# Side-chain preferences of a nanobody against a Bacteriovorax globin

A binder at this site must cover a long loop and the helices beside it. The loop exposes backbone groups and polar side chains that give up water when buried, while the helices mix basic residues with hydrophobic ones. The target is a globin of the protozoan/cyanobacterial family from an unclassified Bacteriovorax, and the binder is a nanobody. All structures are models, and computation, not experiment, decides whether a mutation strengthens binding, weakens it or leaves it unchanged.

Target sequence: MNSEKDHILQVVRSFYAIAINDVFIGYHFRKISSDPNGHKTIHSDLGAFEDHIPKVVDFWASQLIEGHTPEFNRPNVLKIHEYLKIRRGEVGRWIVLFKENLSKHQSEETKSFNQRWLAKIDLFEAAFIKYYFSAK

Starting nanobody: EVQLVESGGGLVQAGGSLRLSCAASGSVSLGFLPRWYRQAPGKQRELVASIWRDGVTNYVDSVKGRFTISRDNAENTLYLQMNSLKPEDTAVYYCWDPDATLVSDDYWGQGTQVTVSS

Folding the sequences together gives this model.
């Protein structure tokens, strides 16, 4: 129980450290930073996401951990990203970065867990593409 | 929006059986790890059982051997077979599917009441 959630926390924190300064997608993260000047800088500190990261961990724990009881309200994941005006290539960039980061956290103990996480990531990519970039 | 609708609850004597159903409405399939929770009066909601898309199950100790979770992917329906019911099993039972959070906020349904009399 705690080891799986700790693994999620490690992956999420590591991903945010990469993503918030990424040339292609980092600017979206600066819009959601708790730093009031986050939109004006080309760099963000991981500490600016301290209120956000626990909610992200709870979200992934809900998706992946059999015994997890949700601690926060469930967001409408697709709807909450509408204001960011995400581009199709940015979805692809996010996926590449997340998968690369996840591979750095792989061990025999996490191999099966990470395979289920990867399957979930593919599902989310397909849902984002359908929601934002389909005709109609 | 997607909704999960629980049914099959009722009043039953101790030792009896009930079968709960949970149907996903709309065009959304059951996700990777749907599950049943229950909430007794004055208590926090607790996990009862979960099932992965590939059929792997998990149960809390208090229901092991008495309850069976199952899923029918073709019918998009989650089930909970409850046997050897005890008064302690009295609660509102909720199904929950974390994949529904892609399209909905706070989608806990109304649940289905299970009451086990002694």
């Amino acid at each position: 129980m705690n080891s799986e959630k700790d693994h999620i926390l490690q992956v999420v924190r590591s991903f945010y450290a990469i993503a918030i300064n990424d040339v292609f997608i980092g600017y979206h993260f600066r819009k959601i930073s708790s730093d009031p000047n986050g939109h004006k800088t080309i760099h963000s500190d991981l500490g600016a996401f301290e209120d956000h990261i626990p909610k992200v961990v709870d979200f992934w724990a809900s998706q992946l951990i059999e015994g997890h009881t949700p601690e926060f309200n469930r967001p409408n994941v697709l709807k909450i990203h509408e204001y960011l005006k995400i581009r199709r290539g940015e979805v692809g960039r996010w996926i590449v970065l997340f998968k690369e980061n996840l591979s750095k956290h792989q061990s025999e103990e996490t191999k099966s867990f990470n395979q289920r996480w990867l399957a979930k990531i593919d599902l989310f990519e397909a849902a984002f593409i359908k929601y934002y970039f389909s005709a109609k | 929006e997607v909704q999960l609708v629980e049914s099959g609850g009722g009043l039953v004597q101790a030792g009896g059986s009930l079968r709960l159903s949970c149907a996903a409405s709309g065009s959304v399939s059951l996700g990777f790890l749907p599950r049943w929770y229950r909430q007794a009066p004055g208590k926090q909601r607790e996990l009862v059982a979960s099932i992965w898309r590939d059929g792997v199950t998990n149960y809390v100790d208090s229901v092991k051997g008495r309850f069976t979770i199952s899923r029918d992917n073709a019918e998009n329906t989650l089930y909970l077979q409850m046997n050897s019911l005890k008064p302690e099993d009295t609660a509102v039972y909720y199904c929950w599917d974390p994949d529904a959070t892609l399209v909905s906020d706070d989608y806990w349904g109304q649940g289905t009441q299970v009451t086990v009399s002694s």

Numbering is sequential along each chain and follows no antibody scheme. Target residues are labelled as such, and all others belong to the nanobody. Each mutant is built on and compared with the template, the best design up to that point.

## The loop from target S62 to P70

The mutant R35K/W96Y is predicted to boost binding. In CDR1, K35 keeps the hydrogen bonds that arginine makes to the backbone of target S62, I65 and H68, so a compact amine appears sufficient there. In CDR3, tryptophan lies against target S62, P70 and R74, whereas Y96 retains only P70. Elsewhere, F32 reaches target K120 and S104 pairs its backbone with target N76, while T101 leaves target R74. The smaller side chains may let the neighboring loops settle, though their contributions cannot be separated. This mutant becomes the template.

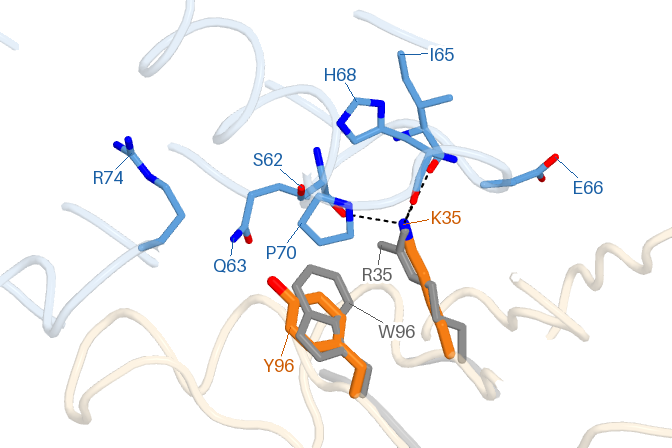
R35K and W96Y near target S62, H68, P70 and R74, with old side chains in gray, new ones in orange and target residues in blue. Only one of the repeated predictions is pictured each time, with dashes for its possible hydrogen bonds; only those that persist from model to model count as bonds in the text.

With Y96W/D106N, predicted affinity decreases. Either ring at position 96 rests on target P70, and framework Y37 now touches that proline too. In CDR3, D106 has no persistent contact, and N106 only grazes target N73 to N76. These contacts do not explain the decline, and the template is kept.

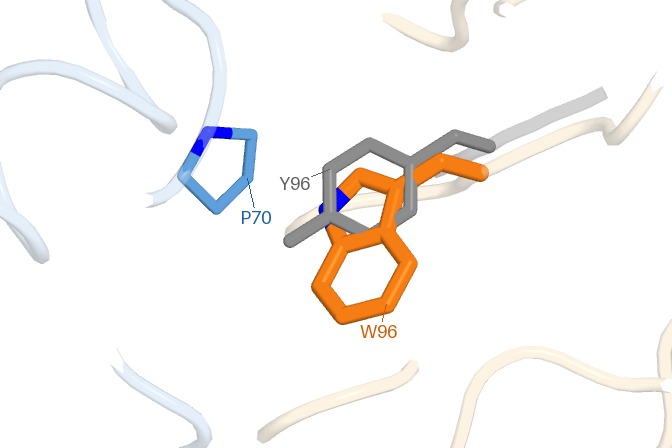
Y96W beside target P70.

L33D/L102N is computed to be strongly unfavorable and yields no reliable pose. In the template, L33 of CDR1 lies against target E66, while L102 of CDR3 meets target F59, V77 and F124 and forms backbone hydrogen bonds with V77 and L78. Aspartate would bring a negative charge next to a glutamate, and asparagine would offer little to the hydrophobic patch. Either could contribute, and neither is retained.

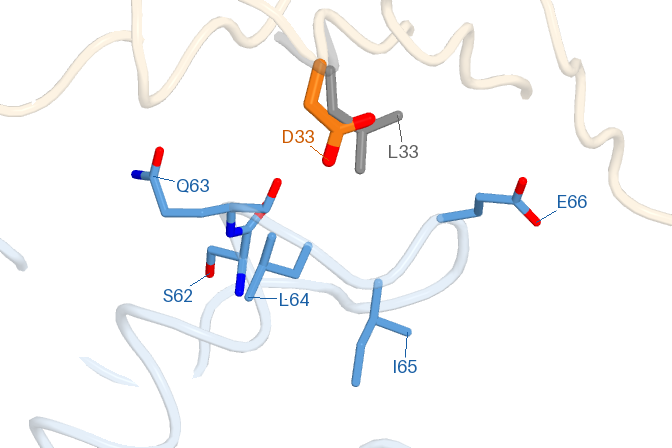
L33D laid onto the template's pose, near target S62 to E66.

The pair V56S/Y96W is predicted to diminish binding. V56 in CDR2 only brushes target E66, and serine makes no lasting contact. W96 touches target S62 as well as P70, and Y37 gains P70, but the backbone bond from S104 to target N76 disappears. Tryptophan has now accompanied two declines, which suggests that tyrosine fits better, although a second mutation is present each time. Y96 and V56 stay.

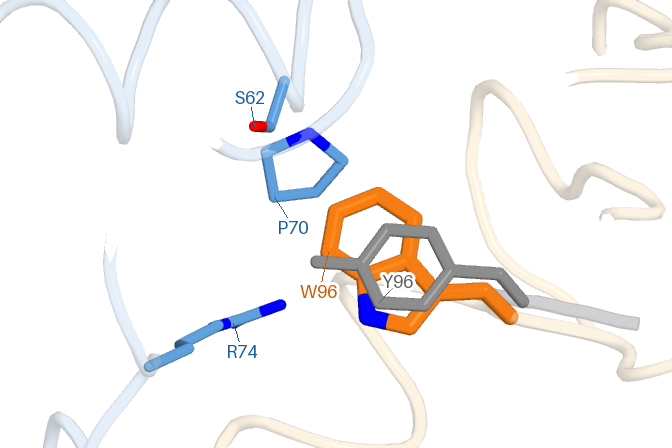
Y96W with target S62, P70 and R74.

## Around target E66 and V77

Predicted affinity increases with S50P/L102Q. In CDR2, serine scarcely reaches target E66, whereas the proline ring sits against it. Q102 keeps leucine's side-chain and backbone contacts with target V77 but gives up F59, F124 and the bond to L78. Backbone bonds from P98, T101 and S104 also go, while F32 gains target L64 and R116 and L33 gains target Q63. A closer fit of CDR1 and CDR2 may outweigh the looser CDR3. Both mutations enter the template.

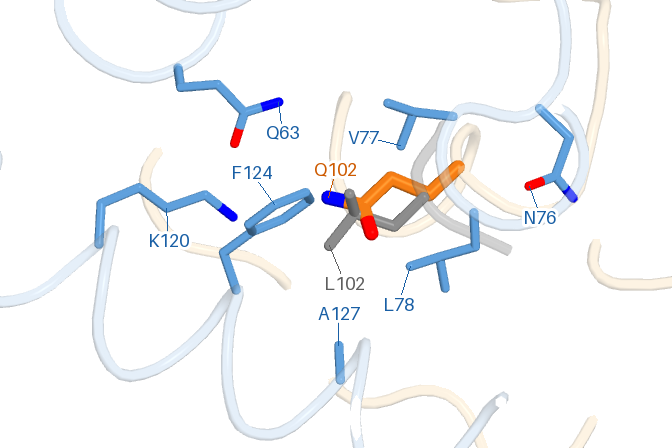
L102Q near target N76, V77, L78 and F124.

The triple mutant L33R/K35R/Q102L is predicted to diminish binding sharply, and its placement on the target is uncertain. Template L33 lies along target Q63 to E66, K35 donates hydrogen bonds to the backbone of target I65, E66 and H68, and Q102 contacts target V77. R35 and L102 both occur in earlier well-defined poses, so suspicion falls on the long, charged R33, although the reversions may also suit this template poorly. The mutant is discarded.

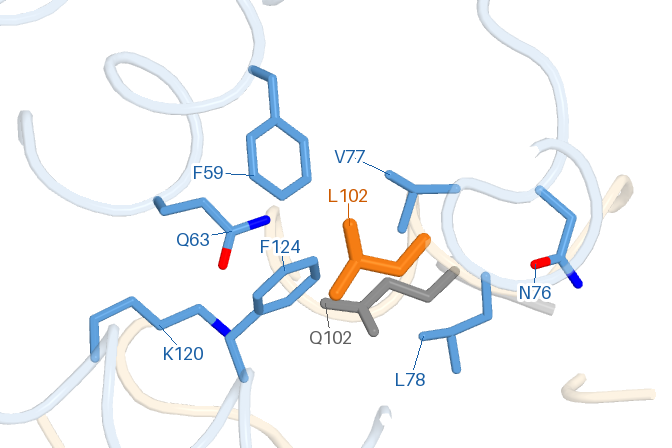
Q102L laid onto the template's pose, near target F59, V77, L78 and F124.

## The helix bearing target K120 and the surface near Q63

F32I/Y107R is computed to be unfavorable. The F32 ring in CDR1 spans target L64, R116, A119, K120 and L123, but isoleucine reaches only K120. In CDR3, Y107 rests on target P70, while arginine finds no stable partner. L47 gains target G67, but L33 loses target I65 and R53 loses target L123. Both mutations remove an aromatic face from nonpolar surface, a plausible cost, and the template stands.

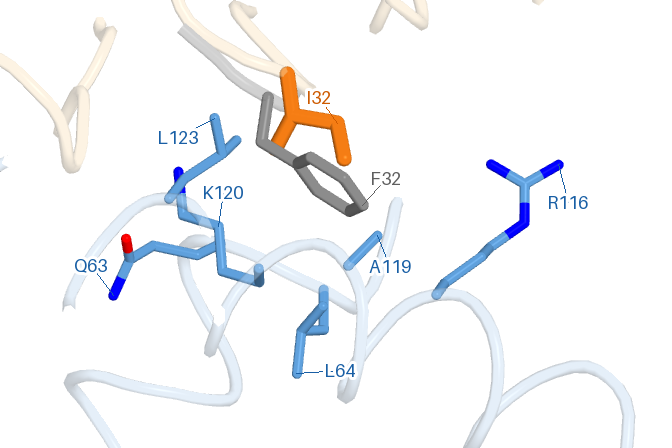
F32I among target L64, R116, A119, K120 and L123.

For P98K/Y107F, predicted affinity decreases steeply, and no dependable pose emerges. P98 in CDR3 sits against target Q63, and Y107 against target P70. Phenylalanine preserves the ring, whereas lysine replaces a compact, backbone-constraining residue with a flexible cation. P98K is thus the likelier cause, though a role for the tyrosine hydroxyl cannot be excluded. Neither is carried forward.

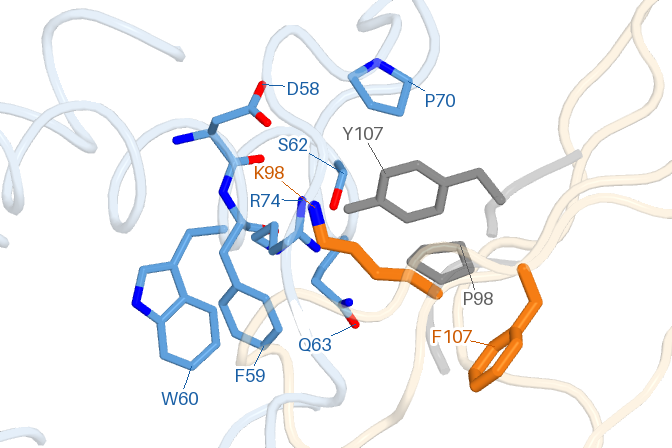
P98K and Y107F laid onto the template's pose, near target S62, Q63, P70 and R74.

Combining L33I with D99Y is computed to be highly unfavorable, leaving the pose unresolved. Isoleucine branches closer to the backbone than leucine and may fit poorly along target Q63 to E66. Tyrosine cannot replace the salt bridge between D99 of CDR3 and target K120. The template is unchanged.

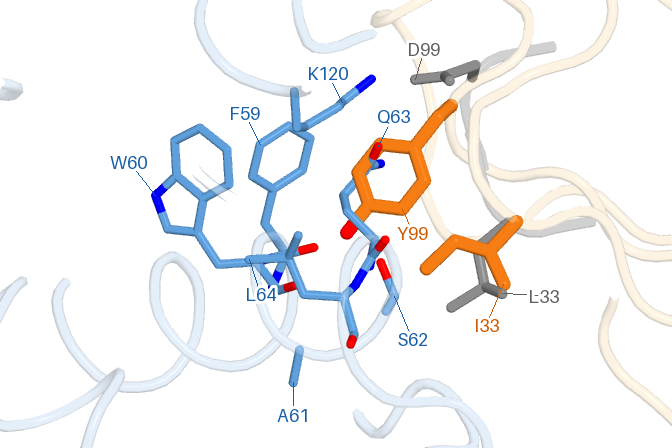
D99Y and L33I laid onto the template's pose, near target Q63, L64 and K120.

L33F/D54N is predicted to diminish binding greatly, again without a trustworthy pose. Phenylalanine keeps position 33 hydrophobic but may be too broad for the space beside target Q63 to E66. In CDR2, asparagine preserves the shape of D54 but lacks the charge for its salt bridge to target R116. The two effects cannot be told apart, and both mutations are dropped.

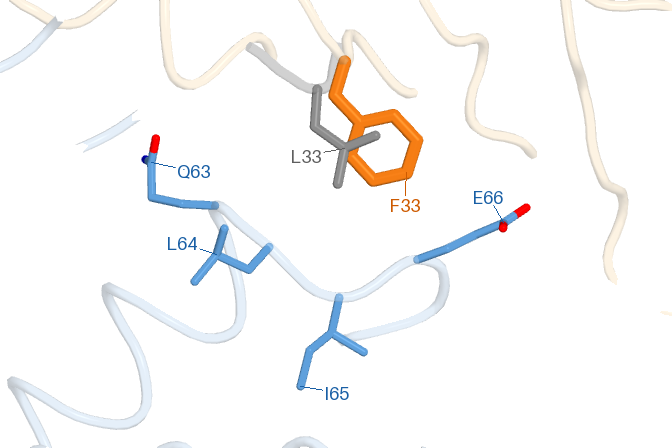
L33F beside target Q63, L64, I65 and E66.

A large decrease in predicted affinity follows P98E/V103I/D105H, all in CDR3, and the model cannot place this mutant reliably. In the template, V103 and D105 only skim the target loop around N76, while P98 is in firm contact with target Q63. Loss of the proline is therefore a reasonable, unproven explanation. The mutant is set aside.

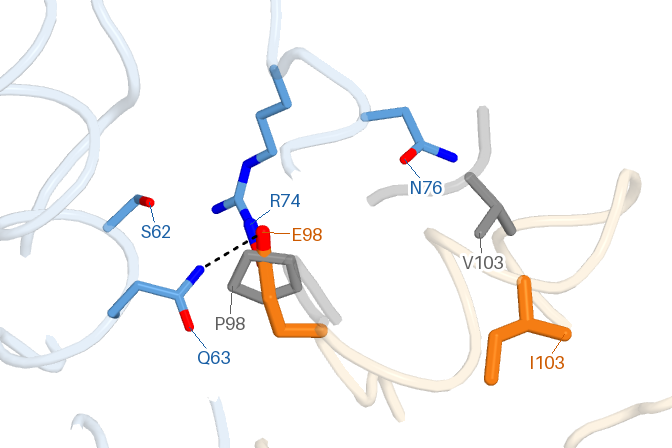
P98E and V103I with target S62, Q63, R74 and N76.

L33G/P98L is also computed to be very unfavorable, with no well-defined complex. Glycine removes the side chain that covers target Q63 to E66, and leucine replaces the proline on the same Q63. Basic, acidic and hydrophobic replacements for P98 have now all accompanied large losses, consistent with a need for its shape or rigidity. The template keeps L33 and P98.

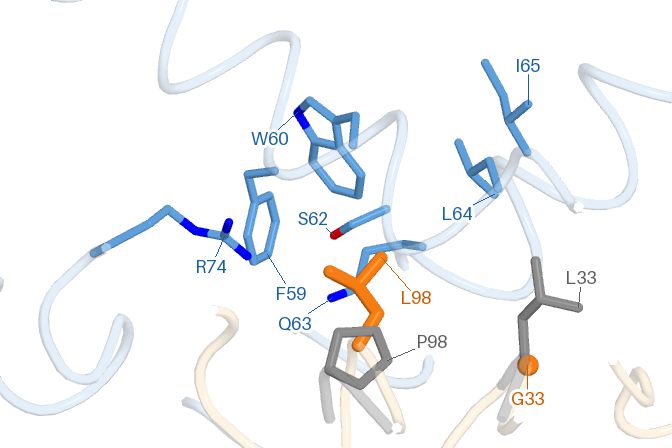
L33G and P98L laid onto the template's pose, near target S62, Q63, L64 and I65.

## CDR1 and the CDR3 segment near target N76

V28I/P34R/T101G is predicted to boost binding. CDR1 positions 28 and 34 make no sustained target contact before or after mutation. T101 in CDR3 makes none either, but G101 forms a backbone hydrogen bond to target N76. Q102 now pairs its backbone with that asparagine and touches target K79, and L30 reaches target A127, while F32 loses target L64 and L33 loses target I65. Glycine may let CDR3 bend toward N76, but indirect effects of the CDR1 mutations are also possible. All three join the template.

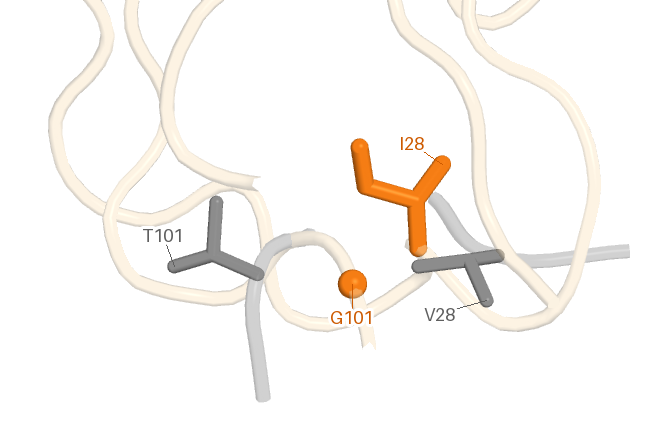
V28I and T101G, with no target residue close enough to be drawn.

With F32Q/N58H, predicted affinity decreases markedly. H58 in CDR2 preserves asparagine's hydrogen bond to target E66. Q32, however, only grazes target K120, where phenylalanine covers R116, A119, K120 and L123. L30 loses target A127, L33 loses target L64, and the D54 salt bridge to target R116 breaks. Y37 gains target T69 and CDR3 gains backbone bonds to target V77 and L78, apparently too little to compensate. As with F32I, the pattern suggests that the ring holds CDR1 against the helix. The template is retained.

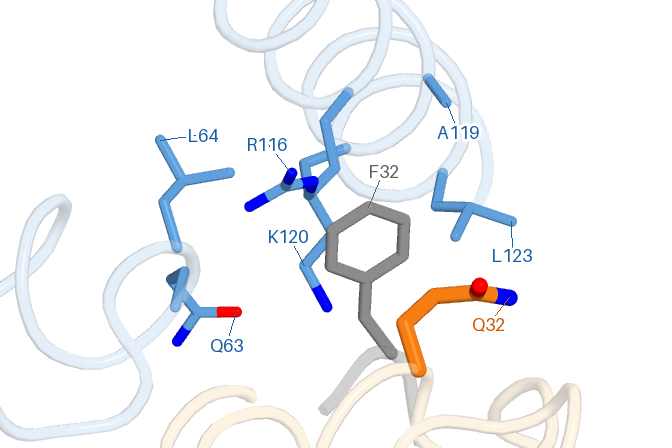
F32Q among target L64, R116, A119, K120 and L123.

L33Y/A100E is computed to be strongly unfavorable and gives no credible pose. Tyrosine puts a bulky ring where leucine fits against target Q63, L64 and E66. Glutamate adds size and charge to CDR3 where alanine just reaches target N76. Position 33 is again implicated but not isolated, and the mutant is not adopted.

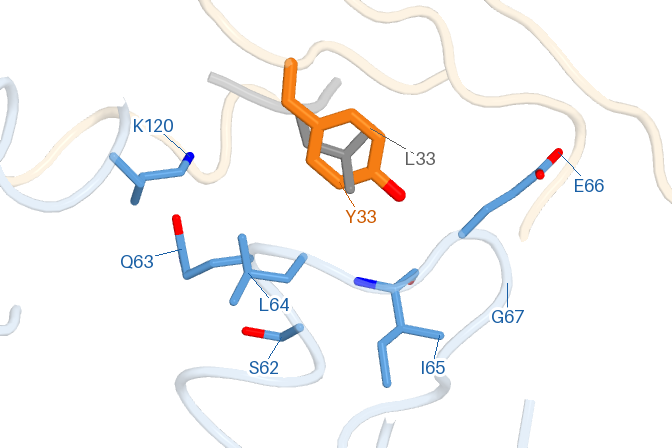
L33Y near target Q63, L64, E66 and K120.

The double reversion P50S/Q102L is predicted to diminish binding substantially, and the pose shifts. Serine largely withdraws from target E66, which proline contacts. L102 exchanges glutamine's contacts with target N76 and K79 for packing on V77 and F124 and a backbone bond to L78. Y37, L47 and N58 gain contacts along the target loop, but L30 loses target A127, L33 loses target L64, and D54 loses its salt bridge to target R116. Reaching the hydrophobic patch may come at the expense of CDR1 and CDR2. P50 and Q102 remain, supported as a pair.

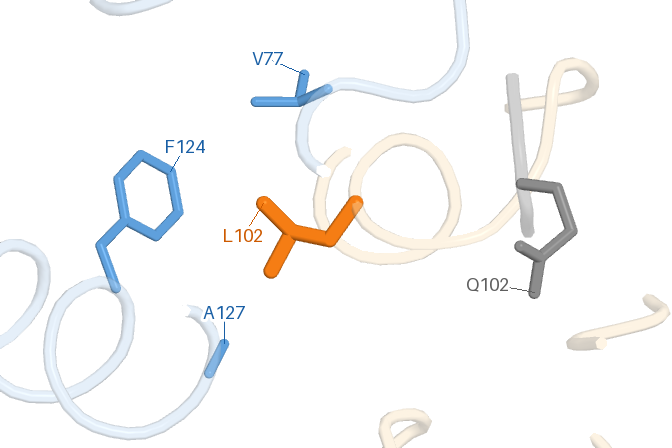
Q102L near target V77, F124 and A127, with the old binder laid onto the new pose.

## What the target asks of a binder

The best design carries V28I, P34R, R35K, S50P, W96Y, T101G and L102Q. Its predicted affinity is far above that of the starting nanobody, and its interface is modelled with confidence.

Best design: EVQLVESGGGLVQAGGSLRLSCAASGSISLGFLRKWYRQAPGKQRELVAPIWRDGVTNYVDSVKGRFTISRDNAENTLYLQMNSLKPEDTAVYYCYDPDAGQVSDDYWGQGTQVTVSS

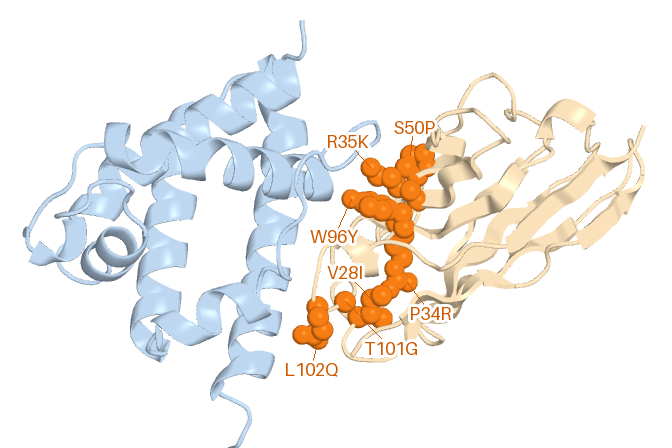
The whole complex, with the target in pale blue, the binder in pale orange and side chains that differ from the start as orange spheres.

The predictions favor an aromatic F32 against the target helix from R116 to L123, flanked by L30, and a leucine at position 33 along target Q63, L64 and E66. Acidic D54 and D99 complement target R116 and K120. Target E66 is enclosed by P50, W52 and N58, with the latter two supplying hydrogen bonds, while K35 and Y37 bond to the loop's backbone. In CDR3, the models favor a compact P98 on target Q63, tyrosines at 96 and 107 on target P70, and G101, Q102 and S104 hydrogen-bonding along target N73 to N76.

The predictions argue against replacing L33, even with isoleucine, and against losing the F32 ring, P98 or either salt bridge. They also disfavor tryptophan at 96 and the return to S50 with L102, despite the added hydrophobic contact. Because every mutant combines mutations, each preference for a single position remains an inference.